An antibody aimed at this site has to accommodate several kinds of chemistry at once: a glycine-rich stretch of backbone, a set of nonpolar side chains, and charges of both signs. Each polar group it covers gives up water and needs a suitable partner in return. The target is a GCN5-related N-acetyltransferase from Exiguobacterium, and the binder is an antibody Fv. All structures and changes in binding described here come from computation, not measurement.

Target sequence: MMEITSGTTEDGQWIREQLIAYNRQHVPATLFTETEPYCFLAWDEDEQLLGGVTASYVWNHLQVHFLWVDPENRIGGTGKQLMAKIESIAEEKSCSKILLDTFSFQAPGFYEKLGFEEYGRLPDHPAEGQTQYFFVKHL

Starting design: VH: EVQLVQSGAEVKKPGSSVKVSCKASGYTFTDYAMHWVRQAPGQGLEWIGEIVPGTDKTKYNQKFKDRATLTVDKSTSTAYMELSSLRSEDTAVYYCARWVDGLDPGEEDVWGQGTLVTVSS VL: DIQMTQSPSSVSASVGDRVTITCKASQSIDDYLAWYQQKPGKSPKLLIYKGNILQSGVPSRFSDSGSGTDFTLTISSLQPEDFATYFCQQENYDYSTFGGGTKVEIK

Binder residues are marked HC (heavy chain) or LC (light chain) and numbered sequentially along each chain; unmarked residues belong to the target. Each step makes a mutation in the template, the best design so far.

## Step 1: HC D101N

HC D101N, in CDR-H3, is expected to reduce affinity sharply. The aspartate rests against target F110 and K113 and forms a salt bridge with the lysine. Asparagine has nearly the same shape but no charge, which points to the lost ion pair as the cause. The variant cannot be placed reliably on the target, however, so its contacts are unknown.

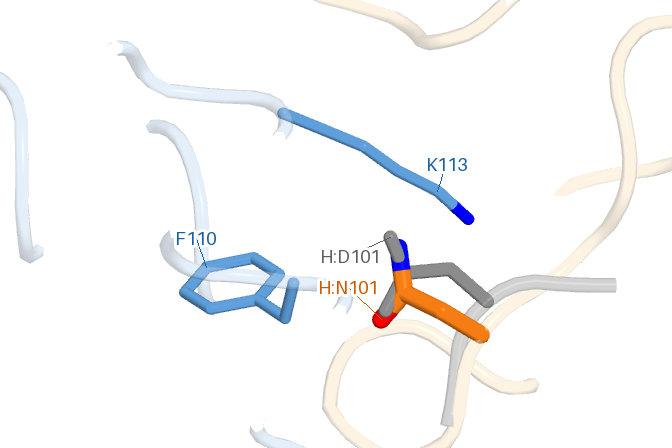
HC D101N beside target F110 and K113, with the old side chain in gray, the new one in orange and target residues in blue. Only one of the repeated predictions is pictured each time, with dashes for its possible hydrogen bonds; the text goes by what most predictions agree on, which may be fewer bonds.

## Step 2: LC Y32N

LC Y32N, in CDR-L1, ranks higher and becomes the template. The tyrosine lies against target F105 and hydrogen-bonds to its backbone. Asparagine bonds to the backbone of S104 instead, while LC K50 takes over the bond to F105. A smaller side chain may let the light chain satisfy this target loop more fully.

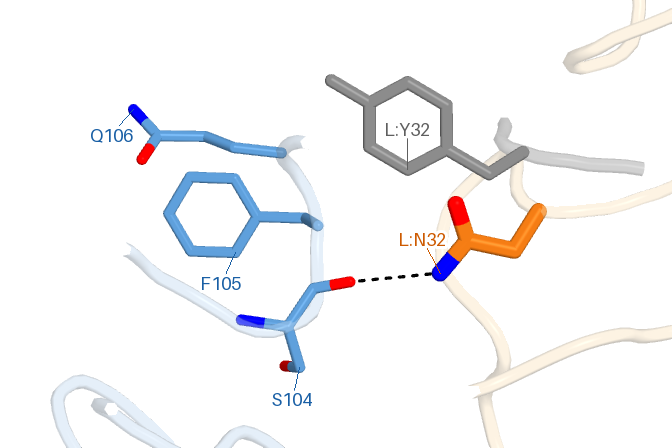
LC Y32N with target S104, F105 and Q106.

## Step 3: HC D101I

HC D101I is predicted to be deleterious and is set aside. Isoleucine touches target G109, F110 and K113 but cannot reproduce the aspartate's salt bridge to K113. Broader nonpolar contact with this helix apparently does not repay the loss of charge.

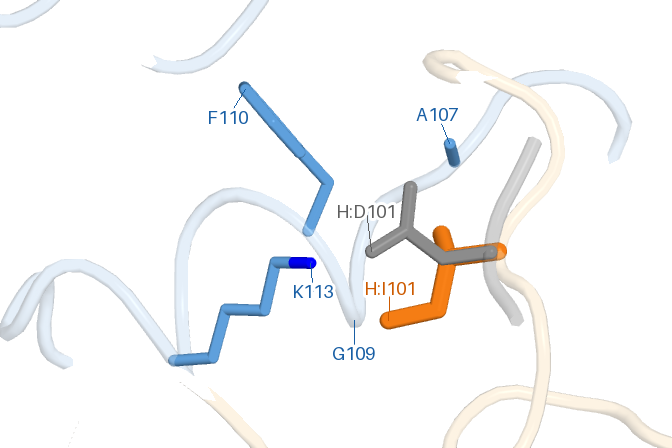
HC D101I among target A107, G109, F110 and K113.

## Step 4: HC Y32D

HC Y32D, in CDR-H1, is expected to enhance affinity and is carried forward. The tyrosine only grazes target K80 and K113, whereas aspartate sits against K113 in a salt bridge. That pairing seems to outweigh losses elsewhere, including the salt bridge from HC K57 to target E112 and the hydrogen bond from HC D104 to the G77 backbone.

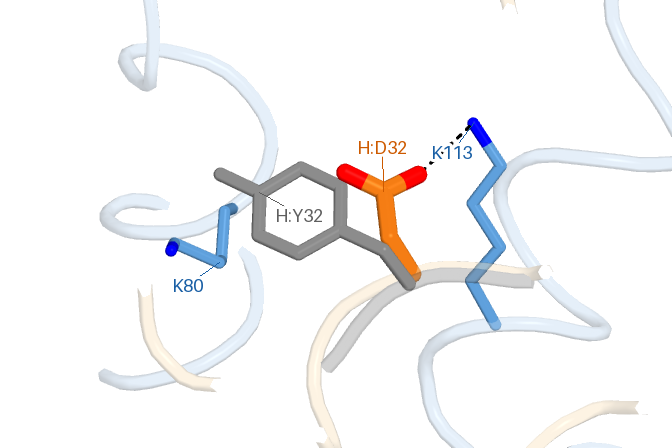
HC Y32D near target K80 and K113.

## Step 5: HC L103F

HC L103F is predicted to be neutral, so leucine stays. This CDR-H3 residue meets a hydrophobic patch formed by target L67, V69 and F110. Phenylalanine keeps those contacts and also reaches G79 and A107. The patch appears to accept either side chain, with no evident reward for extra bulk.

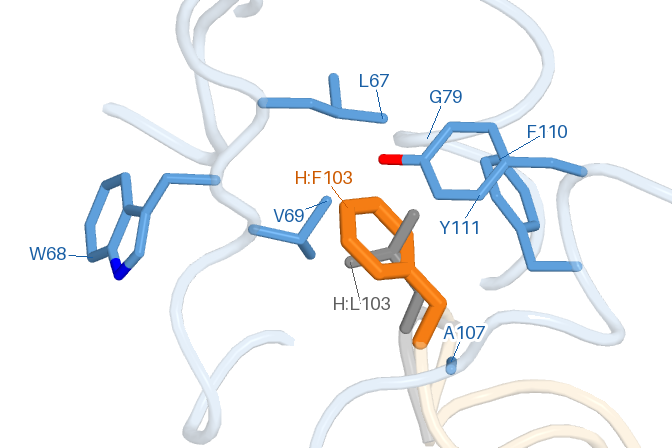
HC L103F amid target residues including L67, V69, G79, A107 and F110.

## Step 6: LC D94Y

With LC D94Y, in CDR-L3, the design is expected to be a much weaker binder. The aspartate forms a salt bridge with target R121. Tyrosine hydrogen-bonds to R121 and E118 and leans on Y133, yet these neutral contacts seem a poor substitute for a carboxylate facing an arginine. Touching more of the target is no guarantee of a better design.

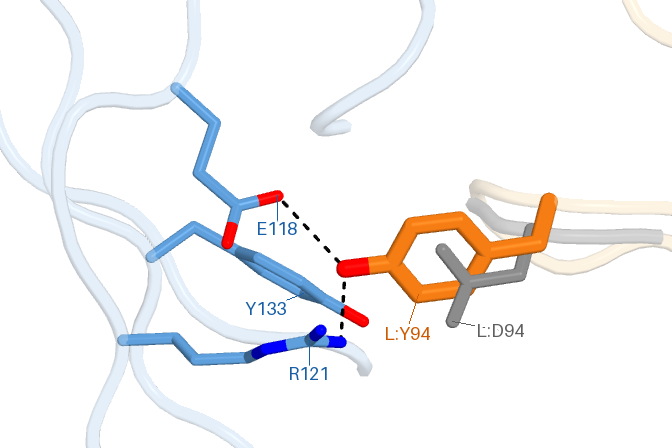
LC D94Y with target E118, R121 and Y133.

## Step 7: LC Y93K

LC Y93K ranks far lower than the template. The tyrosine, also in CDR-L3, spans target P108, E112, E118, Y133 and F135, where a helix meets the strands. No dependable bound arrangement emerges for the lysine variant. A flexible, charged chain probably cannot replace the ring's broad surface, even with glutamates nearby.

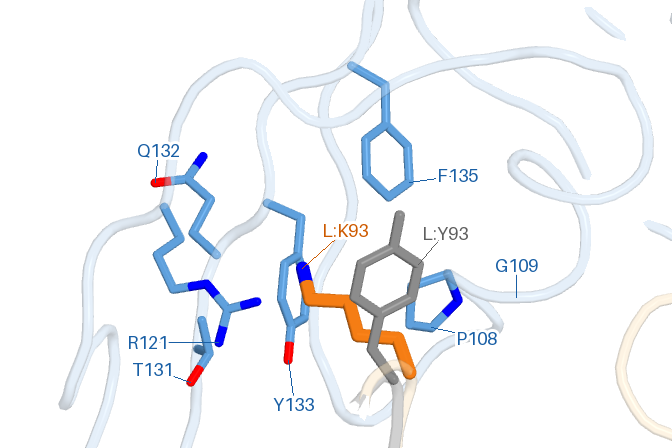
LC Y93K laid onto the earlier design's pose, near target P108, G109, R121, Y133 and F135.

## Step 8: HC D32P

HC D32P is predicted to be strongly deleterious, and the aspartate is retained. Proline loses the salt bridge to target K113 and hardly reaches that residue. It may also strain CDR-H1, but since tyrosine likewise ranks below aspartate here, the missing negative charge is the simplest shared explanation.

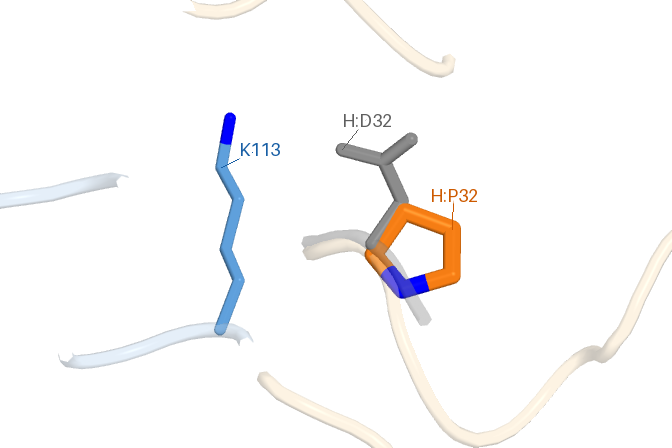
HC D32P beside target K113.

## Step 9: HC G102P

HC G102P is predicted to be beneficial and joins the template. Glycine makes only glancing contact with target A107, while proline settles against it. Its neighbors gain too: HC D101 presses on target K113, and the backbone of HC L103 hydrogen-bonds to that of G79. Proline restricts backbone rotation, so it plausibly holds CDR-H3 in a shape that suits the site.

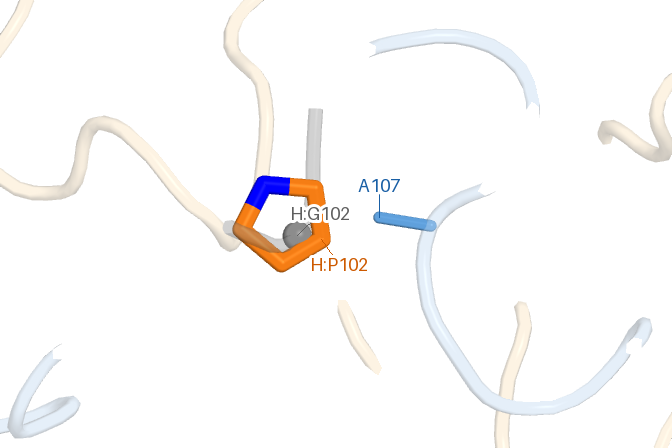
HC G102P next to target A107.

## Step 10: LC K50I

LC K50I, in CDR-L2, is expected to reduce affinity. The lysine donates a hydrogen bond to the backbone of target F105, whereas isoleucine has no side-chain donor and finds no lasting contact. The backbone bond between HC P105 and target G76 also disappears, so the cost may extend beyond the mutated position.

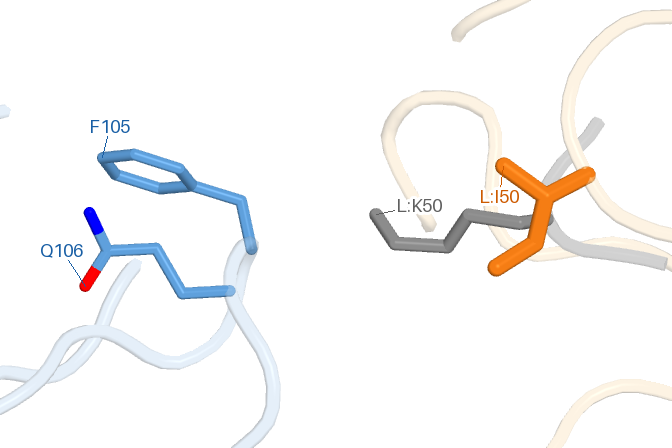
LC K50I with target F105 and Q106.

## Step 11: HC D101I

HC D101I, now made in a template carrying HC Y32D/G102P, ranks far lower. Here the aspartate hydrogen-bonds to the backbone of target F110 as well as pairing with K113, and isoleucine preserves only the packing. HC D104 also switches its salt bridge from target K80 to K113. The penalty exceeds that in step 3, perhaps because the aspartate now does more.

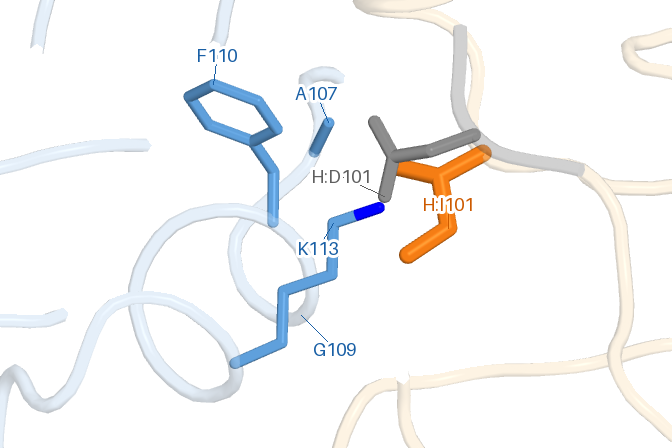
HC D101I shown with target A107, G109, F110 and K113.

## Step 12: HC K59N

The HC K59N variant is expected to be a weaker binder. In CDR-H2, the lysine's salt bridge to target E112 gives way to a neutral hydrogen bond, and HC D101 loses its bridge to K113 as well. Because HC E50 lies close to E112, the lysine may also help by offsetting repulsion between those acids.

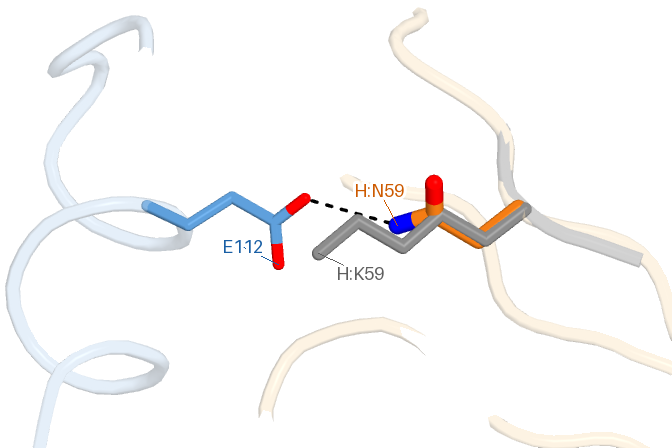
HC K59N beside target E112.

## Step 13: HC D31Y

HC D31Y ranks about level with the template and is not adopted. Both side chains lie against target K80 from CDR-H1. The aspartate forms a salt bridge with K80 in the starting design but not in this template, which may explain why its charge is dispensable here.

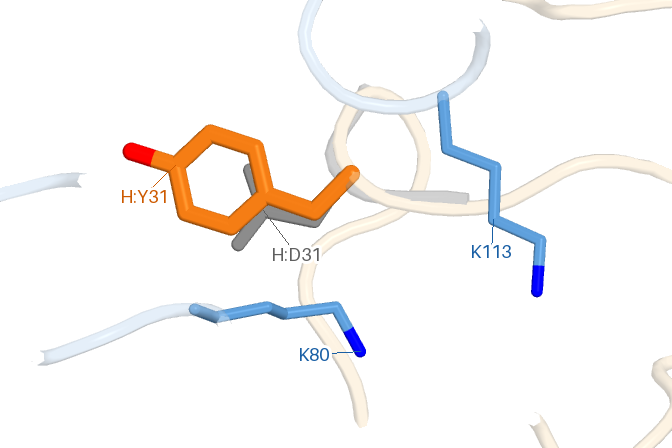
HC D31Y near target K80 and K113.

## Step 14: HC W99F

HC W99F is expected to leave affinity essentially unchanged, and tryptophan remains. The larger ring, near the base of CDR-H3, just brushes target K113, and phenylalanine makes no consistent contact. With so little direct interaction, there seems to be little to lose in exchanging these aromatics.

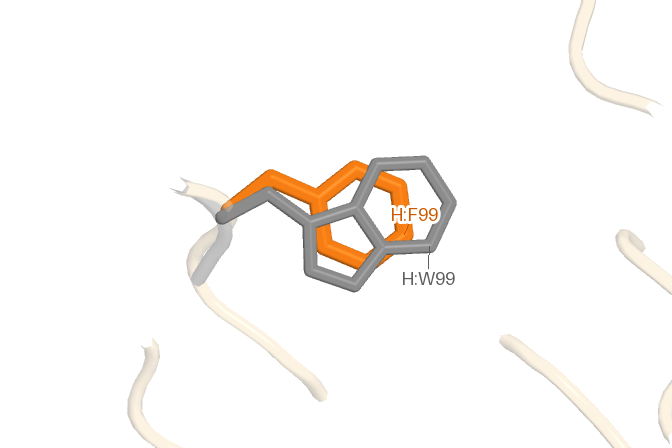
HC W99F, with no target residue close enough to be drawn.

## Step 15: HC G106D

HC G106D is predicted to be deleterious. Glycine skims target N73, R74 and G76, while aspartate lies against R74 and I75 without forming a salt bridge. Meanwhile HC D104 gains a bond to the G77 backbone but loses its hold on both the side chain and backbone of K80. The added side chain probably disturbs how CDR-H3 sits.

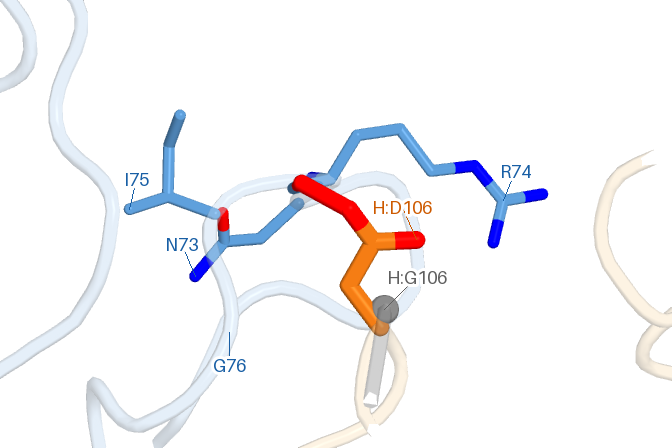
HC G106D along target N73, R74, I75 and G76.

## Step 16: HC D101V

HC D101V ranks lower, leaving the template unchanged. Valine touches target K113 but gives up the salt bridge and the contacts with F110, and HC D104 again turns from K80 to K113. Asparagine, isoleucine and valine all fall short, suggesting that this position depends on the carboxylate.

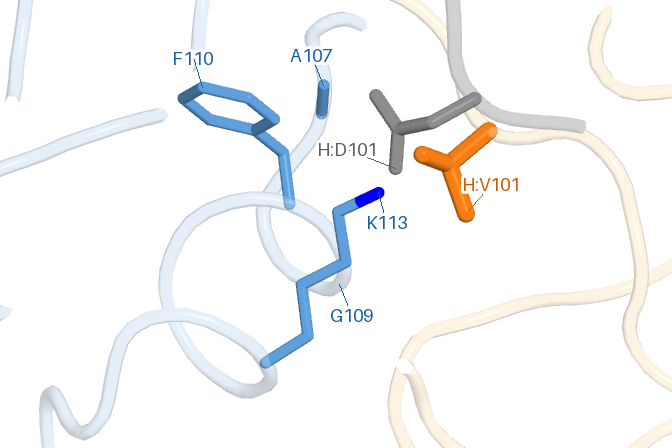
HC D101V among target A107, G109, F110 and K113.

## What the target favors

The best design overall combines HC Y32D/G102P with LC Y32N. It is expected to be a much stronger binder than the starting design, and its interface is modelled with confidence.

Final design: VH: EVQLVQSGAEVKKPGSSVKVSCKASGYTFTDDAMHWVRQAPGQGLEWIGEIVPGTDKTKYNQKFKDRATLTVDKSTSTAYMELSSLRSEDTAVYYCARWVDPLDPGEEDVWGQGTLVTVSS VL: DIQMTQSPSSVSASVGDRVTITCKASQSIDDNLAWYQQKPGKSPKLLIYKGNILQSGVPSRFSDSGSGTDFTLTISSLQPEDFATYFCQQENYDYSTFGGGTKVEIK

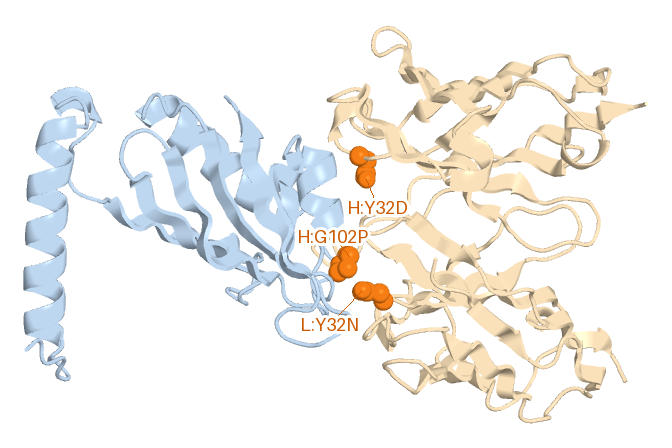
The whole final complex, with the target in pale blue, the binder in pale orange, and the side chains of HC Y32D/G102P and LC Y32N as orange spheres.

The predictions favor charges placed directly opposite their partners: HC D32 and HC D101 at target K113, LC D94 at R121, and HC K59 at E112. HC D104 and HC E107 also engage K80 and the glycine-rich backbone before it, although no mutation tests them directly.

Nonpolar contact is best supplied by the ring of LC Y93 and by leucine or phenylalanine at HC 103, with proline at HC 102 beside it. Along the backbone of target S104 and F105, the preference is for hydrogen-bonding side chains, namely LC N32 and LC K50. HC 31 tolerates tyrosine and HC 99 phenylalanine, without predicted gain.

The predictions argue against trading the salt bridges of HC D32, HC K59, HC D101 or LC D94 for neutral contacts, however extensive. They also disfavor lysine in place of the LC Y93 ring, a nonpolar replacement for LC K50, and aspartate at HC 106, where glycine suits the neighboring target loop better.